Mutations in a minibinder against a bacterial LiaF-like domain

The target is the bacterial cell wall-active antibiotics response LiaF-like C-terminal domain-containing protein.

Target sequence: MNVKDPSVFWWGPWNWGSGVGLNWDLNINPDVACNLEIKAGAGELIADLTELRVKELRLDTGASSSIVDLPERAGLTNVKISAGAASVKLNVPVNVAARIKVSGGLMGATIDRERFPKVGDVYISDNFESAENKVDIKVDMGAGSVTVH

Starting binder sequence: GLEITLELDDPDFPLSNLKLKELTANGSGITVTEEPAPPKKEGEKPTVKVVLTADEGYEFEFPSVKITAKGNTITIELKAKAKKKPSN

Folding the sequences together gives this model.
């Protein structure tokens, strides 16, 4: 039956937006290194990149919420996040070193200072220079929050 | 909109091996396009771009992207929500 009935569309608590899903299953050899860029005006990103060989990750968002599990064994991954008003959570695998720089008119940053001590204006693992697997993270945000642990 | 670009560090990777799984949208109000990179030049990396655009009369509400890699497979699940704009 026609689900375009305005009464159903209007009255449900989440009717305001009857959601639909689009499922894309891309079969790519994950042993090949890759560069990934995601641009979104608004929305939600959940990315588990732990088993992917990402060399470059770029997120350009407007008003968004992102949770990213970063690569575990990809060598160096460069992460650049630019956002207008966003909530960003970056999960660094336990055996991965990180360098983290956050800039802009940011409202708050919660960074695991035991893993990533603050040195000057960056947060950086003690072993960053020598680590085989590491992430170099730069976040530019107008407003919002960044969590890295 | 939502745009995802994947560039592979293997100039010989055949783009024909990229298969999008069947769409499960039902009256979505969203146009989905897959845009392969310009013709591959010698030595250039293959690239694929997936774009989600809200149709006229619709607006994006909660697009969601889930990317996982396991074994020889990268799964990109795009869940997008668009609602019809209110009329008077």
């Amino acid at each position: 039956m026609n689900v375009k009935d305005p009464s159903v569309f209007w009255w449900g608590p989440w009717n305001w937006g009857s959601g639909v899903g689009l499922n894309w299953d891309l079969n790519i050899n994950p042993d090949v290194a890759c560069n990934l860029e995601i641009k979104a005006g608004a929305g939600e990103l959940i990315a588990d990149l732990t088993e992917l060989r990402v060399k470059e990750l770029r997120l350009d968002t407007g008003a968004s919420s992102s949770i990213v599990d970063l690569p575990e064994r990809a060598g160096l991954t460069n992460v650049k996040i630019s956002a207008g008003a966003a909530s960003v959570k970056l999960n660094v695998p336990v055996n991965v070193a990180a360098r983290i720089k956050v800039s802009g008119g940011l409202m708050g940053a919660t960074i695991d200072r035991e893993r990533f001590p603050k040195v000057g204006d960056v947060y950086i693992s003690d072993n960053f220079e020598s680590a085989e697997n590491k992430v170099d993270i730069k976040v530019d945000m107008g407003a919002g929050s960044v969590t890295v642990h | 909109g939502l745009e995802i670009t994947l560039e592979l560090d293997d100039p010989d990777f055949p783009l024909s091996n990229l298969k999008l799984k069947e769409l499960t949208a039902n009256g979505s109000g969203i146009t989905v396009t897959e845009e392969p990179a310009p013709p591959k030049k010698e030595g250039e990396k293959p690239t694929v771009k997936v774009v989600l655009t809200a149709d006229e009369g619709y607006e994006f509400e909660f697009p969601s992207v889930k990317i996982t890699a396991k074994g020889n497979t990268i799964t990109i699940e795009l869940k997008a929500k668009a609602k019809k704009k209110p009329s008077n």

All structures here are models, and the effect of each mutation on binding is computed rather than measured.

The first trial takes the starting binder as the template and mutates isoleucine 67 and lysine 70 to arginine, a combination predicted to be strongly deleterious. In the binder's sixth strand, Ile67 rests against the target's Leu36, Ala47 and Leu49 and forms backbone hydrogen bonds with Ile46 and Asp48. Arg67 gives these up for a salt bridge with Asp48, probably a poor exchange at a hydrophobic site. Position 70, which only grazes the target's Glu51, loses steady contact. The template is unchanged.

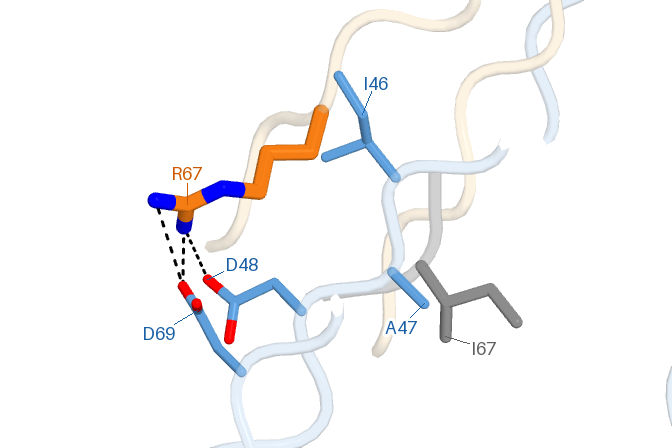
Isoleucine 67 to arginine near the target's Ile46, Ala47 and Asp48, with the old binder laid onto the new pose; in the close-ups, the old side chain is gray, the new one orange and target residues blue. The close-ups each come from a single predicted structure, whose polar contacts are dashed; the text counts only contacts that most of the models share.

The second trial, isoleucine 4 to asparagine with phenylalanine 13 to leucine, is predicted to be harmful. Ile4, in the binder's first strand, lies against the target's Ile38, which the polar asparagine only brushes. Leu13 keeps the loop's contact with the target's Ile28, so position 4 is the likelier cause, although the two are not tested apart.

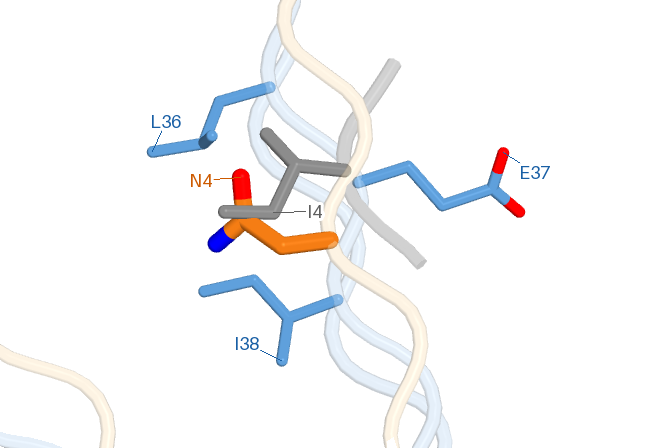
Isoleucine 4 to asparagine beside the target's Leu36, Glu37 and Ile38.

Leucine 2 to isoleucine and leucine 52 to lysine, in the third trial, are together predicted to be deleterious. Binder position 2 makes only glancing contact with either side chain. In the fourth strand, Lys52 still meets the target's Leu22, but it brings a charge to a nonpolar contact, which may account for the loss.

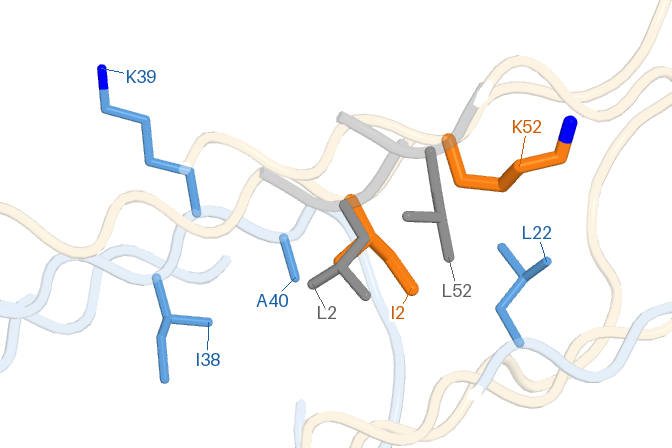
Leucine 2 to isoleucine and leucine 52 to lysine, with the target's Leu22, Ile38, Lys39 and Ala40.

The fourth trial changes valine 50 to isoleucine and is predicted to be neutral. The longer side chain reaches from the binder's fourth strand to the target's Trp24, where valine has no steady contact. Losses elsewhere, including the contact of binder Leu8 with target Ile28, may offset this. The template keeps valine.

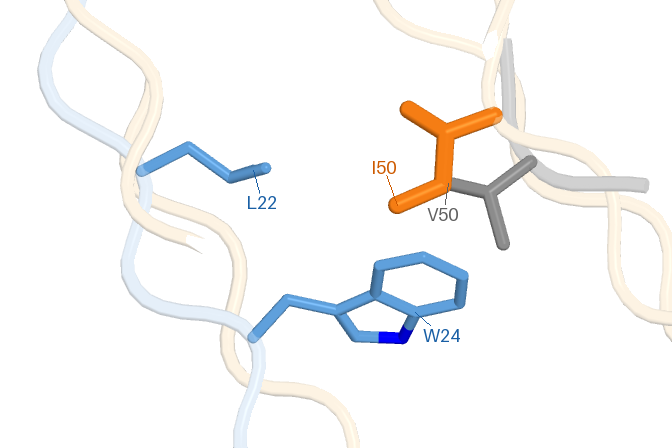
Valine 50 to isoleucine near the target's Leu22 and Trp24.

For the fifth trial, leucine 6 to glutamate with phenylalanine 13 to histidine, the predicted effect is severely harmful. In the template these residues cover the target's Cys34 and Ile28, respectively. The mutant cannot be placed on the target with confidence, so its contacts are unknown, but making both hydrophobic residues polar is a plausible cause.

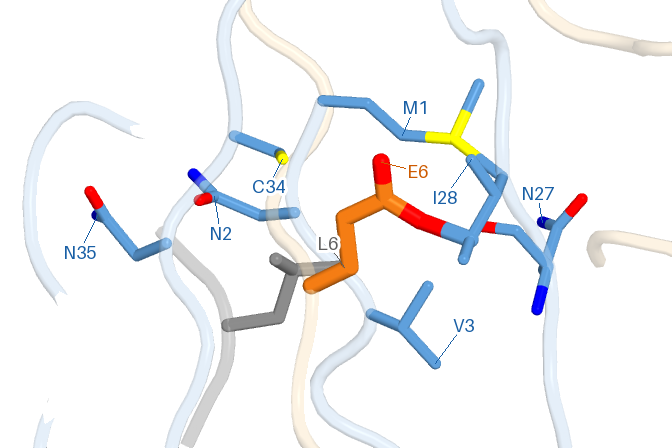
Leucine 6 to glutamate, with target residues including Ile28, Cys34 and Asn35.

The sixth trial pairs leucine 6 to alanine with lysine 21 to histidine and is predicted to be deleterious. Ala6 loses the contact with the target's Cys34, while His21, in the binder's second strand, still lies against the target's Asn23 and Asp25. Position 6 appears to need nonpolar bulk, though removing a positive charge beside Asp25 could also contribute.

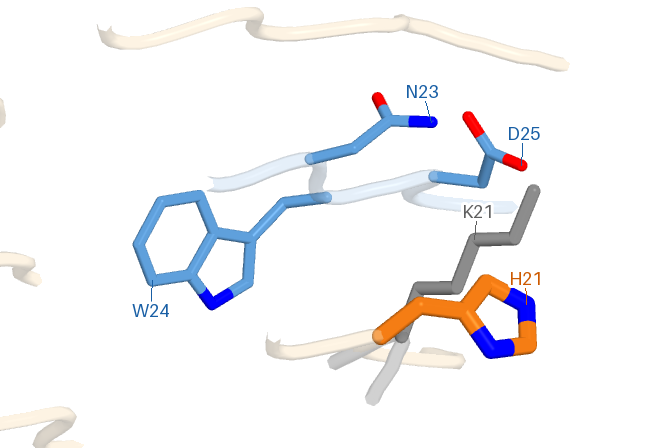
Lysine 21 to histidine beside the target's Asn23, Trp24 and Asp25.

In the seventh trial, glutamate 61 to alanine is predicted to be harmless. Neither residue in this binder loop touches the target steadily, and the contacts that shift elsewhere bring no net advantage. The mutation is not retained.

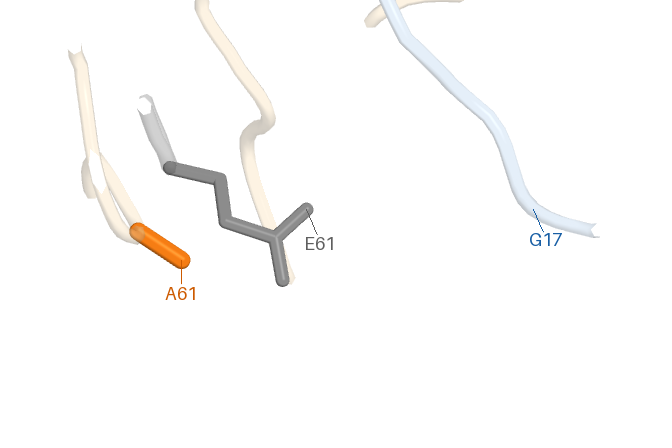
Glutamate 61 to alanine, with the target's Gly17.

The eighth trial combines aspartate 9 to isoleucine with lysine 84 to valine, and the result is predicted to be harmful. In the loop after the binder's first strand, Ile9 preserves the backbone hydrogen bond to the target's Ala33 and touches Cys34 and Lys55, but cannot make the aspartate's salt bridge with Lys55. Since position 84 has no steady target contact in either form, the missing charge pair is the more likely explanation.

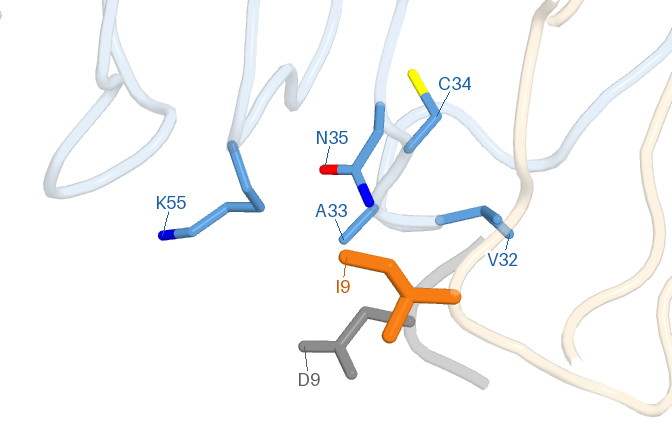
Aspartate 9 to isoleucine near the target's Ala33, Cys34 and Lys55.

Aspartate 10 to isoleucine, the ninth trial, is predicted to be deleterious. Both side chains lie against the target's Val32, and the neighbouring binder Leu8 loses its contact with target Ile28. That contact also disappears in the neutral fourth trial, so the contacts leave this result unexplained.

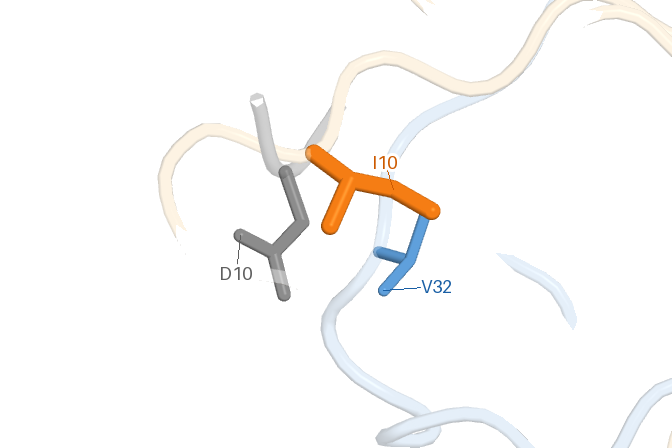
Isoleucine replacing aspartate 10 beside the target's Val32, with the old binder laid onto the new pose.

The tenth trial shortens isoleucine 74 to valine, with an effect predicted to be neutral. In the binder's last strand, valine keeps both the backbone hydrogen bond to the target's Leu26 and the packing against Ile28 and Leu52. A smaller branched hydrophobe seems sufficient, and the template stays as it is.

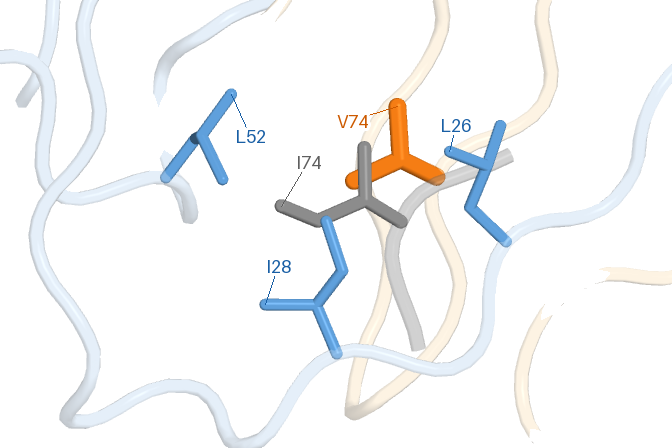
Isoleucine 74 to valine among the target's Leu26, Ile28 and Leu52.

In the eleventh trial, isoleucine 76 to phenylalanine and leucine 78 to valine are jointly predicted to be beneficial. Both sit in the binder's last strand, where the original residues contribute backbone hydrogen bonds to the target's Trp24 and Leu22. Those bonds persist, while Phe76 adds packing against Trp24, Leu26 and Leu36, and Val78 against Leu22. The ring may fill hydrophobic space that the smaller valine helps to free, but neither mutation can be credited alone. This design becomes the template.

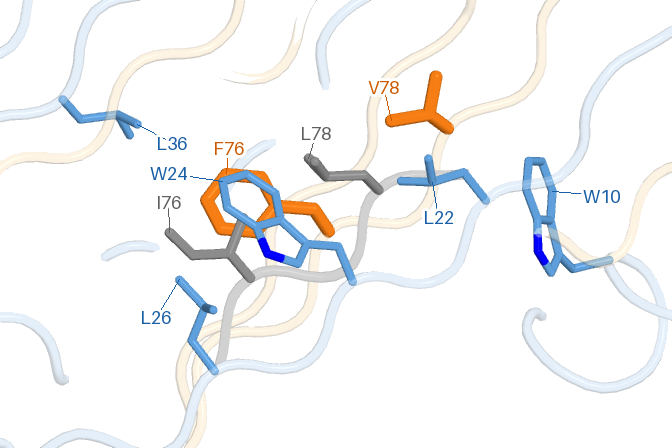
Isoleucine 76 to phenylalanine and leucine 78 to valine, with target residues including Leu22, Trp24, Leu26 and Leu36.

The twelfth trial, leucine 2 to arginine with leucine 8 to alanine, is predicted to be highly deleterious. Arg2 gains contact with the target's Ala40 and a hydrogen bond to the backbone of Ala42, while Ala8 no longer brushes Ile28 or Val32. Both leucines touch the target only lightly, so the contacts do not explain a loss this large. They may help to support the binder's first strand.

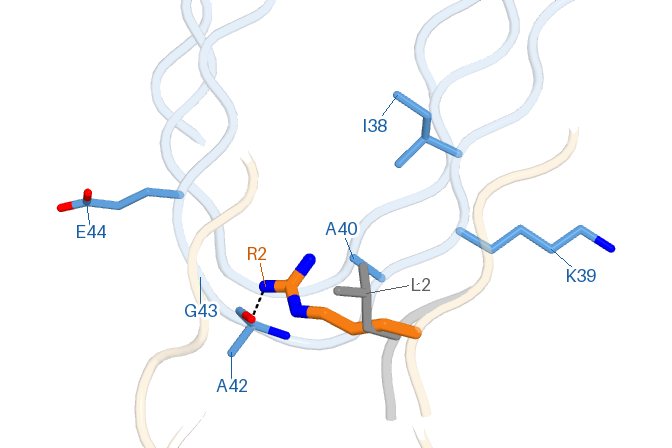
Leucine 2 to arginine near the target's Ala40, Ala42 and Gly43.

Lysine 19 to tyrosine and isoleucine 74 to asparagine make up the thirteenth trial, which is predicted to be harmful. Tyr19, in the binder's second strand, settles against the target's Asp25. Asn74 remains beside the target's Ile28 and Leu52 but loses the backbone hydrogen bond to Leu26. Given that valine is tolerated here, polarity is a likelier problem than size, though the tyrosine may share responsibility.

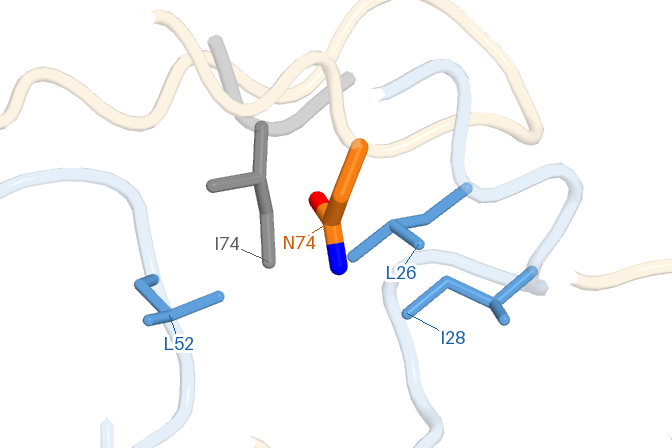
Isoleucine 74 to asparagine among the target's Leu26, Ile28 and Leu52.

The fourteenth trial changes phenylalanine 62 to asparagine and glycine 71 to arginine, and is predicted to be harmless. Asn62 gives up most of the ring's contact with the target's Ala42, Gly43 and Glu44, while Arg71 preserves a backbone hydrogen bond to Glu51. Both binder loop positions seem permissive, unless their effects cancel. Neither mutation is kept.

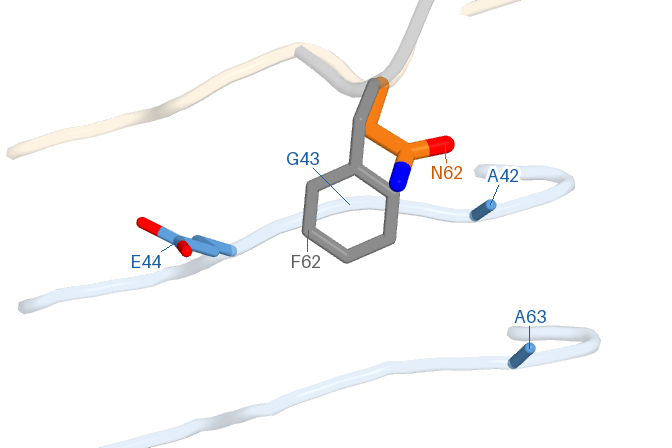
Phenylalanine 62 to asparagine near the target's Ala42, Gly43 and Glu44.

A neutral outcome is predicted for the fifteenth trial, glutamate 3 to methionine with glutamate 77 to lysine. Met3 keeps the first strand's backbone hydrogen bond with the target's Lys39 and also lies against that residue, while Lys77, in the last strand, reaches the target's Asn23. These added contacts with polar residues apparently count for little, and the template is unchanged.

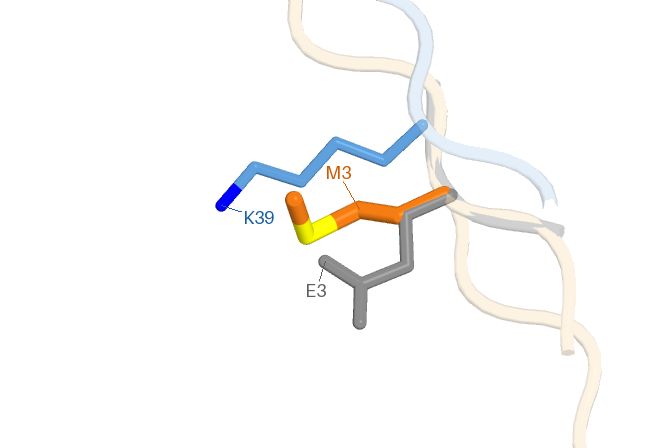
Glutamate 3 to methionine beside the target's Lys39.

In the sixteenth trial, glutamate 22 to lysine is predicted to be harmless. The glutamate, in the binder's second strand, has no steady target contact, and lysine only skims the target's Asn23. The charge reversal seems to find no partner and is not adopted.

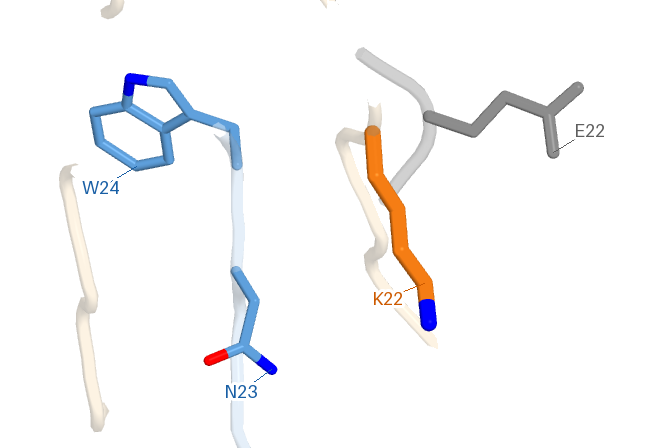
Glutamate 22 to lysine near the target's Asn23 and Trp24, with the old binder laid onto the new pose.

Threonine 24 to lysine, in the seventeenth trial, is predicted to be neutral. The binder loses a backbone hydrogen bond to the target's Gly21, and lysine makes no steady contact in its place. This end of the second strand appears to tolerate some loosening. The template keeps threonine.

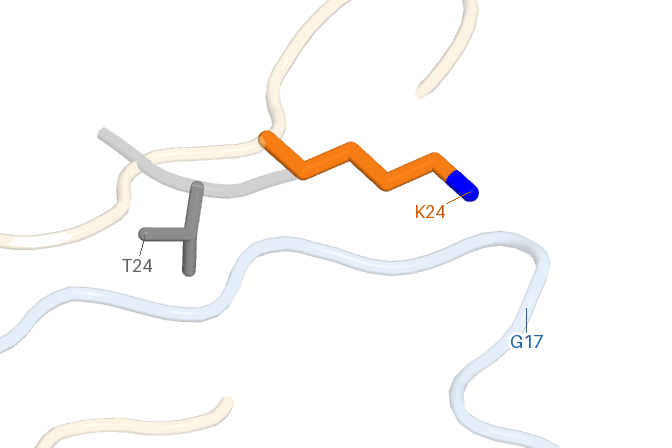
Threonine 24 to lysine, with the target's Gly17 and the old binder laid onto the new pose.

The eighteenth trial mutates leucine 23 to lysine and is predicted to be helpful. Lysine keeps the contact with the target's Leu22, presumably through its aliphatic stem. The changes lie elsewhere: binder Leu18 replaces Leu20 against target Trp24, Lys19 gains a backbone hydrogen bond with Asp25, and Leu6 reaches Leu36, while Val78 leaves Leu22. The benefit may therefore come from a resettling of the second strand along the target. The mutation is carried forward.

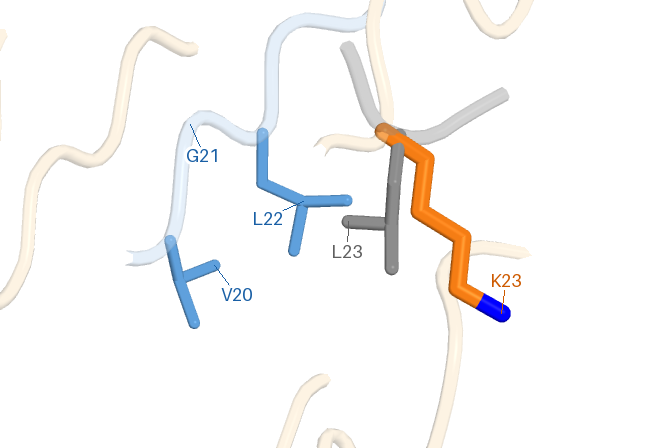
Leucine 23 to lysine near the target's Val20, Gly21 and Leu22.

The best design thus carries Lys23, Phe76 and Val78. It is predicted to bind far better than the starting binder, and its interface is modelled with confidence.

Final binder sequence: GLEITLELDDPDFPLSNLKLKEKTANGSGITVTEEPAPPKKEGEKPTVKVVLTADEGYEFEFPSVKITAKGNTITFEVKAKAKKKPSN

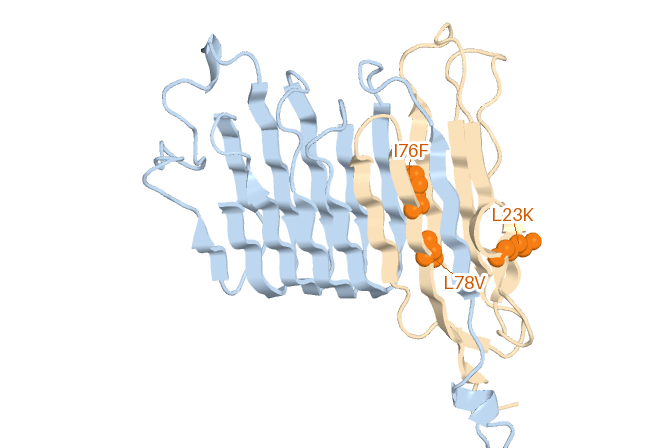
The final complex, with the target in pale blue, the binder in pale orange and the side chains that differ from the start as orange spheres.

Against this target, the predictions favor a binder whose strands pair through backbone hydrogen bonds with target residues 20 to 28, 33 to 41 and 44 to 48, and whose hydrophobic side chains cover the nonpolar surface there. On the binder, this means Ile4 and Leu6 in the first strand, Ile67 against target Leu36, Leu45 and Ala47, isoleucine or valine at 74 against Ile28 and Leu52, and Phe76 with Val78 against Trp24. Aspartate is favored at 9, opposite the target's Lys55, and over isoleucine at 10, while lysine is favored over leucine at 23.

The predictions argue against polar or charged residues at binder positions 4, 6, 52, 67 and 74, against shrinking Leu6, and against replacing Leu2 and Leu8 together, although all of this evidence comes from paired mutations. The substitutions tried at 3, 22, 24, 50, 61, 62, 71 and 77 are predicted to be neutral, so an added contact is not in itself a sign of a better design.